# A two-helix minibinder against PdtorfG

This site on PdtorfG, a protein from Pseudomonadota, posed a problem of mixed chemistry. Exposed aromatic rings lay among arginines and carboxylates, so a binder had to cover a greasy surface while leaving the nearby charges either paired or solvated.

Target sequence: MALLIKRQALGQVLAQARRDHPLETCGIVASSLEAQLATRVIPMRNQAASQTFFRLDSQEQFQVFRSLDDRNEFQRVIYHSHTASEAYPSREDIEYAGYPEAHHLIVSTWENAREPARCFRILRGKVIEESISIVE

Starting minibinder, 71 residues: SLEAELERVAERIESLYRRIEYNARLTAQTDGGDPNSPGYQAAEAEFYRLLGLAEEAFEEKFRVQEAIDRQ

Backbone model:
Amino acid sequence: MALLIKRQALGQVLAQARRDHPLETCGIVASSLEAQLATRVIPMRNQAASQTFFRLDSQEQFQVFRSLDDRNEFQRVIYHSHTASEAYPSREDIEYAGYPEAHHLIVSTWENAREPARCFRILRGKVIEESISIVE
Amino acid sequence: SLEAELERVAERIESLYRRIEYNARLTAQTDGGDPNSPGYQAAEAEFYRLLGLAEEAFEEKFRVQEAIDRQ
């Protein structure tokens, strides 16, 4: 399986992560209900303030879900950044993963990271890596 | 068994997160987005209630996993 994402959307996520370094950033990328292509980045506040764990702001999350309905959109991607490690889910990311149908996009702003972005499905503590398919 | 308990907690967490998204979307069309409407207020309260249940379920999952790891 693969994540389909617009180049501009992935670029926005990476730019947010670089801008906010060394703080971890997070948010979602929405797709239209009819397409499985992630196109609209919605940055969100990271309530956890941690290098190994993130938590979406609850008030923002409620508003985002309601706005998705207004736009006939779907929460396709949940993303966050790592500032001092590879783009791979931490133990806490795996253990606290919610939203089993979302693609988990992790980006790394760590200078030693081998890959800037990787995508995963996380289900019941199992991690399955997916390729990232960039759509122009 | 502890493994069976872990499975049940994991399923409950997944169910809760589906309900969290669904609850927020369900009333959006009918409450007009008015924060003072009873429908909006009820949806917001239920959202926070479900998040609280999810936090409790994660805590239970962690305790069960720790018990498994000690075997």

Binder helix 1 ran from the target's Arg124, past Tyr99, to Arg66 and Asp69, while helix 2 laid aromatic side chains against target Phe62, Phe65 and Tyr96. All structures and binding effects were computed rather than measured. Each trial made substitutions in the working design, meaning the best binder up to that point.

## The aromatic helix face and the Tyr99 loop

Carrying A24W and R25K in helix 1, the first trial's complex was predicted to be about as stable as the starting one. Binder position 24 traded target Phe62 for Phe65 and Asp69, while Lys25 gave up the arginine's salt bridge to target Asp69 and hydrogen bond to the Glu73 backbone. Neighbouring contacts with target Arg66 also disappeared. The indole's packing may have offset these losses, but neither substitution was kept.

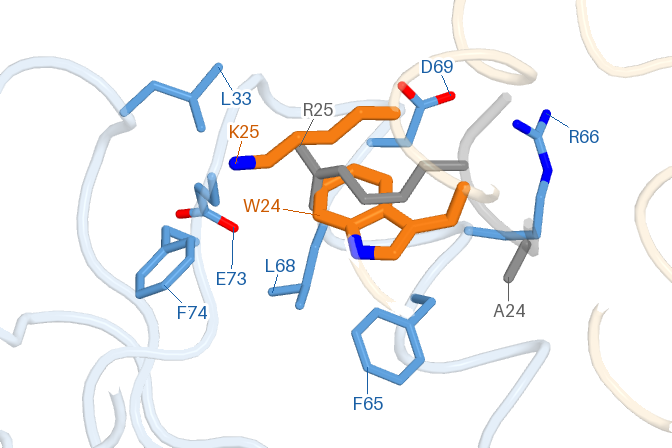
A24W and R25K near target Phe65, Asp69 and Glu73, with old side chains gray, new ones orange and target residues blue. In every panel, a dashed line is a polar contact in that particular model; some don't hold up in repeat predictions, and the text doesn't count them.

When it came to Y17L, midway along helix 1, predicted binding stayed about where it was. Leucine lay against target Gly98 and Tyr99 as tyrosine had, suggesting that this loop needed neither a ring nor a hydroxyl from the binder. The working design was unchanged.

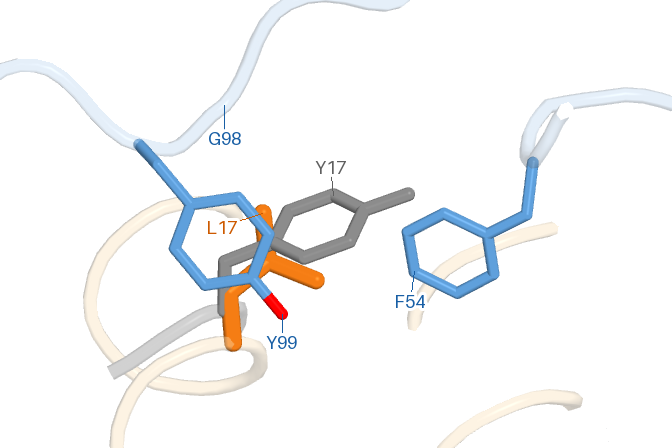
Y17L beside target Gly98 and Tyr99.

As a result of E21A and F47A, predicted affinity fell. Binder Glu21 had rested on target Phe65, and Phe47, from helix 2, on Gln61, Phe62 and Phe65. The variant could not be placed reliably, but trimming both side chains to methyl groups plausibly uncovered this aromatic patch.

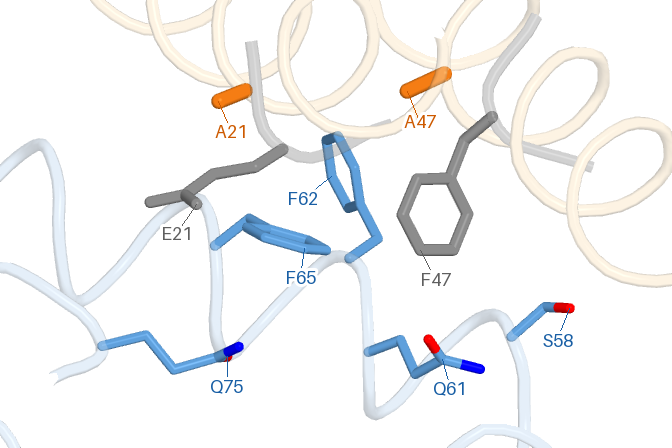
F47A and E21A opposite target Gln61, Phe62 and Phe65.

## The charged rim and its hydrophobic neighbours

With E11W, R18K and K61E, the modelled complex appeared less stable than the working design's. Binder Glu11 and Arg18 had formed salt bridges with target Arg124 and Glu101, and binder Lys61 had hydrogen-bonded to the target's Glu95 backbone. No dependable pose emerged, though removing one ion pair and bringing a carboxylate toward Glu95 could both have been costly.

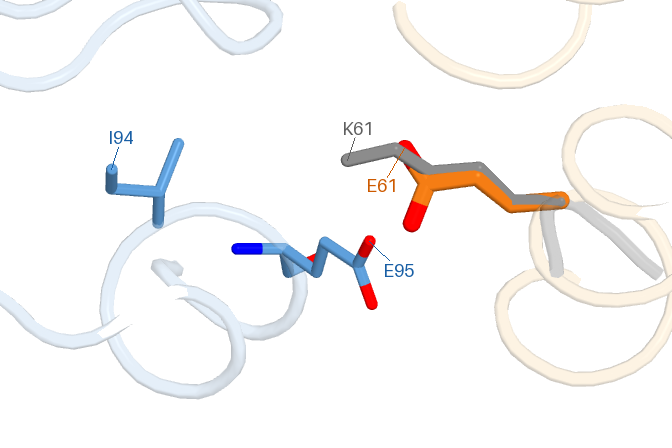
K61E near target Ile94 and Glu95, with the variant laid onto the earlier design's pose.

For Y17L, E21I and L51M, computed binding got worse. The original side chains had touched the target's Tyr99 loop, Phe65 and Ser58, respectively, and their replacements' contacts were uncertain. Since Y17L alone had been tolerated, suspicion fell on the branched isoleucine, the more flexible methionine or the combination.

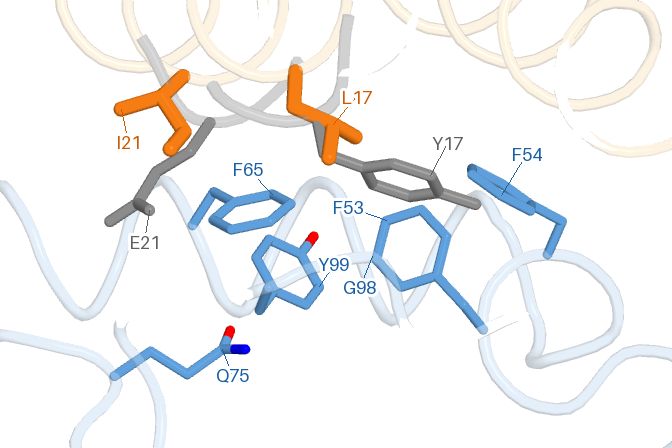
Y17L and E21I near target Phe65, Gly98 and Tyr99.

The substitutions R25K, A43L and K61I cost predicted affinity and left the binding geometry unresolved. Binder Ala43 had sat against target Phe62, where leucine might have been crowded, and isoleucine could not reproduce the side-chain hydrogen bond of binder Lys61. R25K had been tolerated alongside A24W, but its share here could not be separated.

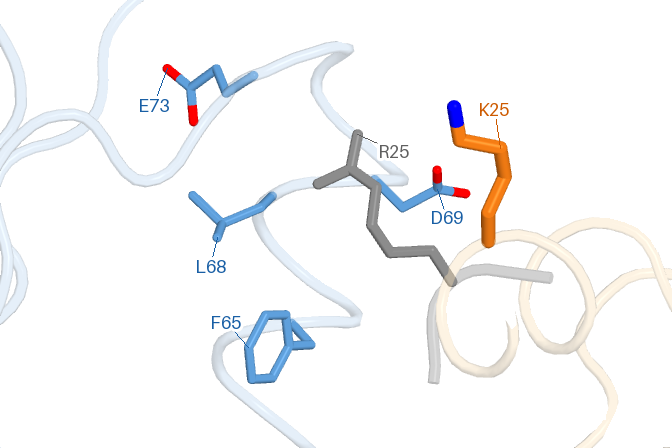
R25K near target Leu68, Asp69 and Glu73.

Carrying E14L and R25L, the complex was predicted to be less stable. These helix 1 positions had paired with target Arg124 and Asp69, on opposite sides of the site. Leucine could sustain neither salt bridge, a reasonable explanation, although there was no trustworthy pose to check it against.

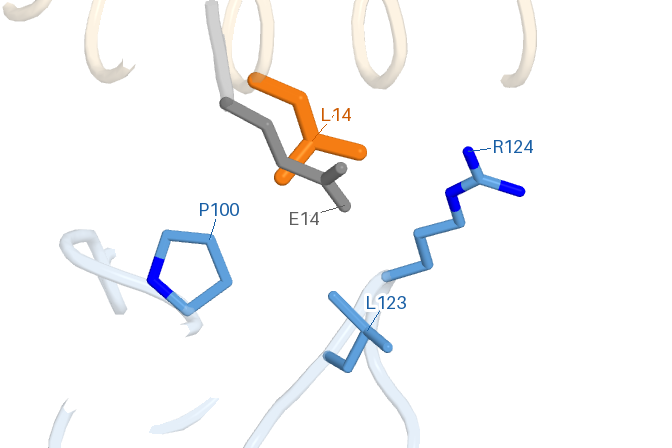
E14L beside target Pro100, Leu123 and Arg124.

With Y17N, Y40E and K61A, predicted binding got far worse. The substitutions shortened the binder side chains facing target Tyr99 and Glu95 and removed binder Tyr40, which had lain against target Phe62 and Arg66 and hydrogen-bonded to Gln63. A carboxylate was probably a poor substitute for that ring, but the variant's placement was uncertain and no single cause was isolated. The starting sequence remained the working design.

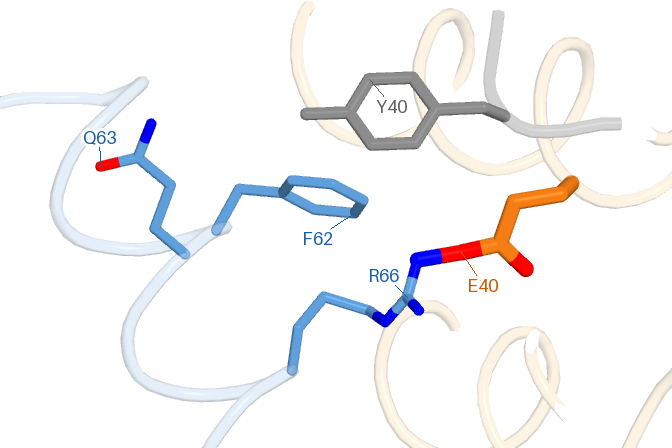
Y40E near target Phe62, Gln63 and Arg66.

## The two ends of helix 1

As a result of L6Y and Q29R, predicted affinity rose. Binder Leu6 had made no consistent contact, whereas Tyr6 leaned on target Arg124 and hydrogen-bonded to Glu95. At the other end, binder Arg29 replaced a hydrogen bond to target Asp69 with a salt bridge, while binder Arg25 lost its own. The binder's Asp69 also paired with target Arg91. Longer reach at either end could have explained the gain, and both substitutions entered the working design.

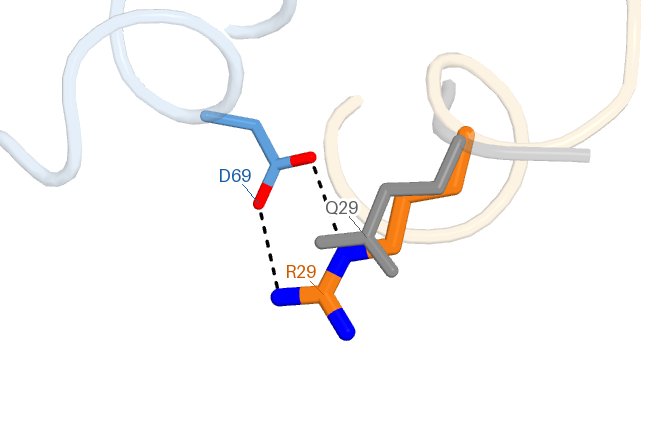
Q29R beside target Asp69.

Bearing A10T and A28E, the modelled complex appeared less stable than that of the new working design. Binder Glu28 gained a salt bridge to target Arg66, and Thr10 still touched target Arg124. However, binder Tyr6 came off Arg124, and binder Arg25 lost its packing on target Phe65 and Leu68. The larger side chains may have disturbed their neighbours more than the new ion pair could repay.

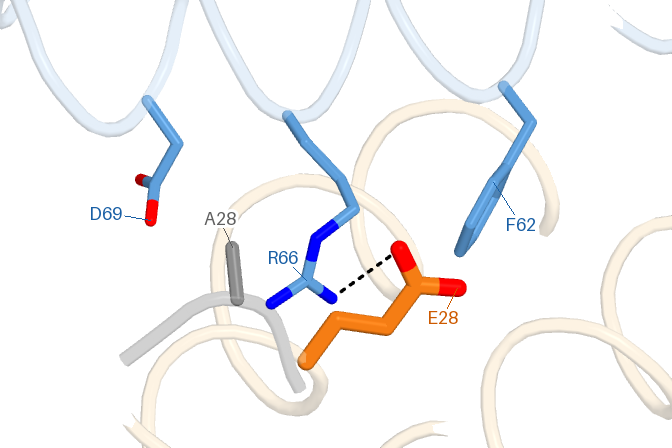
A28E among target Phe62, Arg66 and Asp69.

## The surface from Glu95 to Tyr99

When it came to K61R, in helix 2, predicted binding got better. Arginine kept the hydrogen bond to the target's Glu95 backbone, though it lost lysine's packing and salt bridge with that residue. Binder Tyr6 gained a hydrogen bond to the target's Arg124 backbone, amid other gains and losses. The contacts offered no clear explanation, but K61R was carried forward.

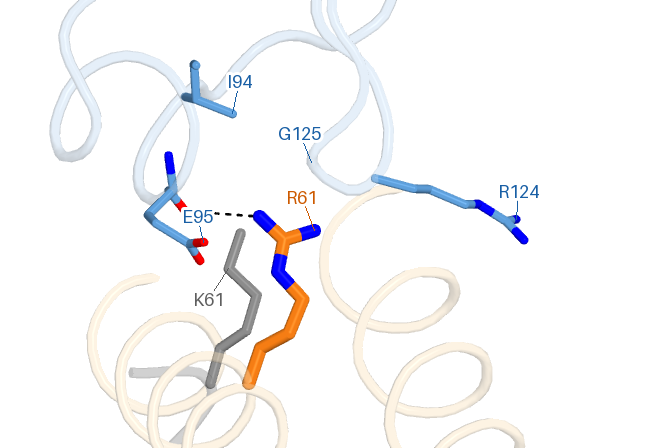
K61R near target Ile94, Glu95 and Arg124.

Together, A10S, Y17L and I20A brought a large gain in predicted affinity. Binder Ser10 and Leu17 kept their predecessors' contacts with target Arg124 and with Gly98 and Tyr99, while Ala20 gave up a marginal touch on Tyr99. Elsewhere, binder Phe58 reached target Gly98, and binder Thr27 reached target Phe62. Less bulk along helix 1 may have let both helices settle more snugly. Y17L alone had been neutral earlier, so the credit belonged to the set, and all three were kept.

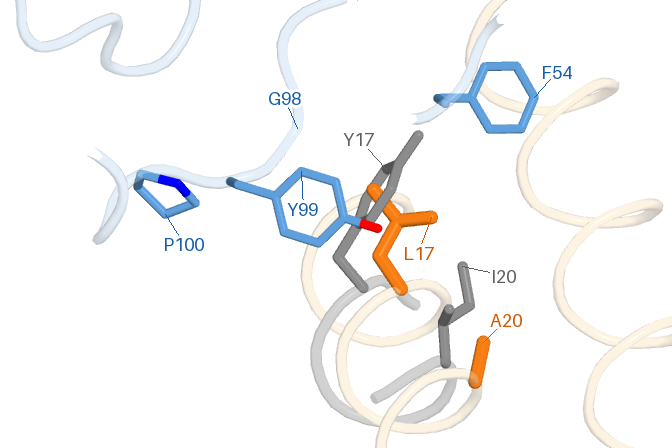
Y17L and I20A near target Gly98, Tyr99 and Pro100.

Carrying E44Q, E59D and F62Y in helix 2, the complex was computed to be about as stable as the working design's. Binder Gln44 stayed on target Phe62, Asp59 turned a glancing contact into a hydrogen bond with target Tyr96, and binder Tyr62 extended its packing from Glu95 to Tyr96. The added contacts may only have repaid the cost of shedding water, and the set was not retained.

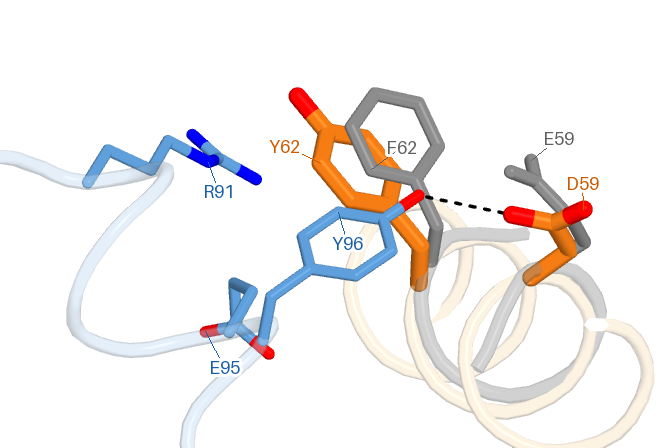
F62Y and E59D near target Glu95 and Tyr96.

For E7D, L17Q and D69I, predicted binding held roughly level. The binder lost salt bridges from position 7 to target Arg124 and from position 69 to target Arg91. Its Gln17 preserved leucine's packing and added a hydrogen bond to the target's Tyr99 backbone. That bond may have compensated, or the outlying ion pairs may have contributed little. The working design stood.

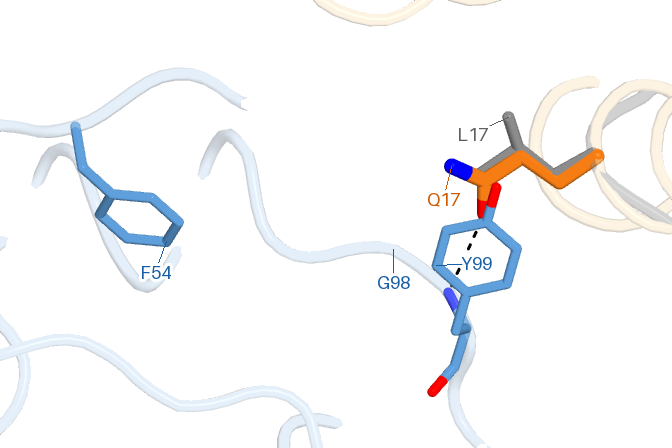
L17Q against target Gly98 and Tyr99.

## Around Arg124 and the central face

As a result of S10W, E21V and A54L, predicted affinity dropped sharply. Binder Trp10 and Val21 still met target Arg124 and Phe65, and Leu54 reached target Phe53 where alanine had only grazed Phe54. Yet Arg124 lost both the packing of binder Tyr6 and the salt bridge from binder Glu11, suggesting crowding by the indole. Losing Glu21 might also have mattered, since every variant that replaced it fared worse, always in company with other substitutions.

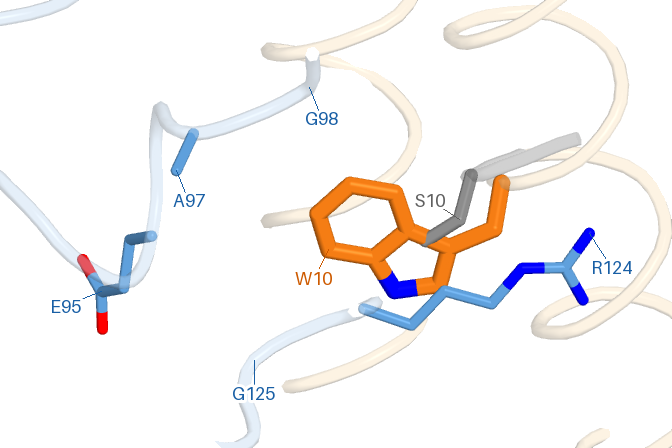
S10W among target Glu95, Gly98 and Arg124.

With Y48F in helix 2, the modelled complex appeared about as stable as before. Phenylalanine kept the contacts with target Ser58 and Gln59 and added one with Phe62. The hydroxyl seemed dispensable, but the working design retained tyrosine.

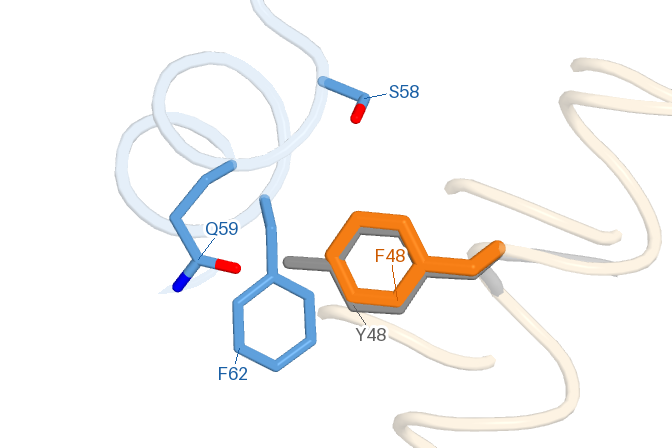
Y48F beside target Ser58, Gln59 and Phe62.

As for E14W, E55R and E59A, predicted binding hardly moved. Binder Trp14 gave up the salt bridge to target Arg124 and spread across Tyr99, Pro100 and Glu101, perhaps an even exchange of charge pairing for buried surface. Binder position 55 shifted from target Phe54 to Phe53, and position 59 lost a faint contact with target Tyr96. None was carried forward.

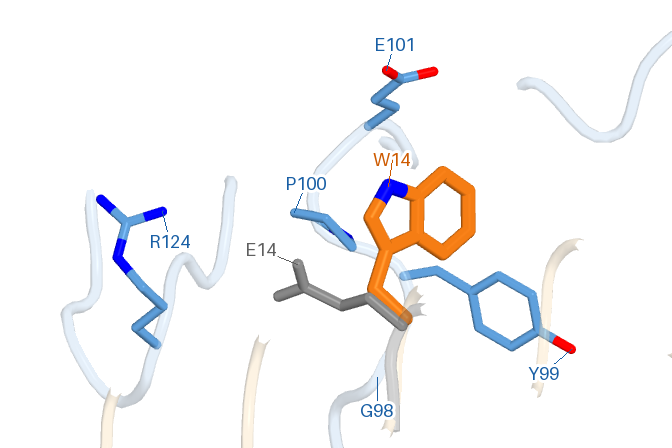
E14W near target Tyr99, Pro100, Glu101 and Arg124.

## Helix 2 beside Glu95

Through R61G, predicted affinity was neither clearly gained nor lost. Glycine removed the hydrogen bonds to the backbone of target Glu95 and Ala97 and made no lasting contact of its own. Given the earlier benefit of K61R, the contacts did not explain this, although the interface may have come to depend less on that position. Arginine stayed.

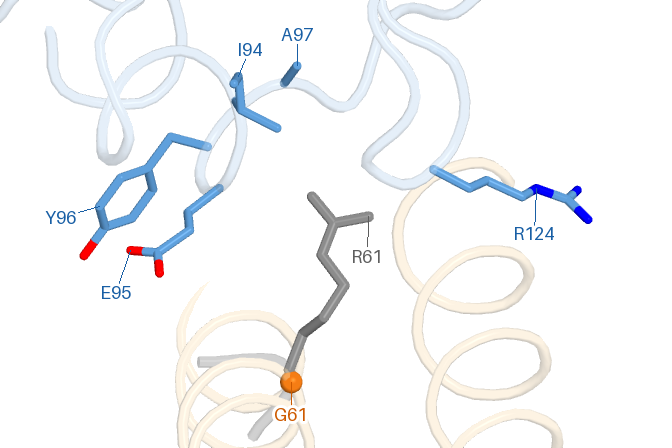
R61G near target Glu95, Tyr96 and Ala97.

Carrying Q65R, the complex was predicted to be about as stable as the working design's. Binder Gln65 had only brushed target Arg91 and Glu95, whereas arginine lay against Glu95 and formed a salt bridge. Water probably competed well for these charges at the edge of the site, and the substitution was not kept.

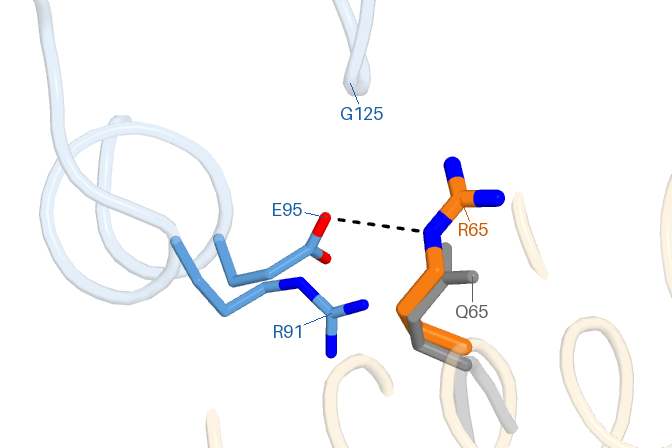
Q65R near target Arg91 and Glu95.

## What the site asked of a binder

The best design overall carried L6Y, A10S, Y17L, I20A, Q29R and K61R. Its interface was modelled with confidence, and its predicted binding was far better than that of the start.

Final sequence: SLEAEYERVSERIESLLRRAEYNARLTARTDGGDPNSPGYQAAEAEFYRLLGLAEEAFEERFRVQEAIDRQ

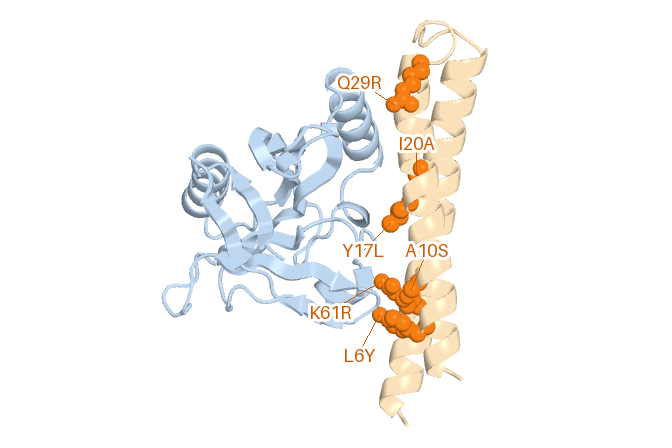
The whole final complex, with the target pale blue, the binder pale orange and side chains that differ from the start as orange spheres.

The predictions favored keeping target Phe62 and Phe65 covered, with aromatic rings at binder positions 40 and 47 and glutamate at 21, although these positions were only ever changed alongside others. Binder Phe58 covered a second patch, at target Phe54 and Tyr96 to Gly98. Along helix 1, the favored combination had small residues at 10 and 20 and a medium-sized one at 17, with tyrosine at 6 reaching target Arg124 and arginine at 29 reaching target Asp69.

Around that core, the best design offered glutamates at 7, 11 and 14 to target Arg124, Arg25 to target Asp69, and Arg61 to the target's Glu95 backbone. Several of these polar contacts could be given up at little predicted cost, and an extra salt bridge did not reliably help. The predictions weighed against combinations that stripped the central rings, replaced binder Glu21, put a branched or bulky residue at position 10, or removed the charges at 14 and 25 together.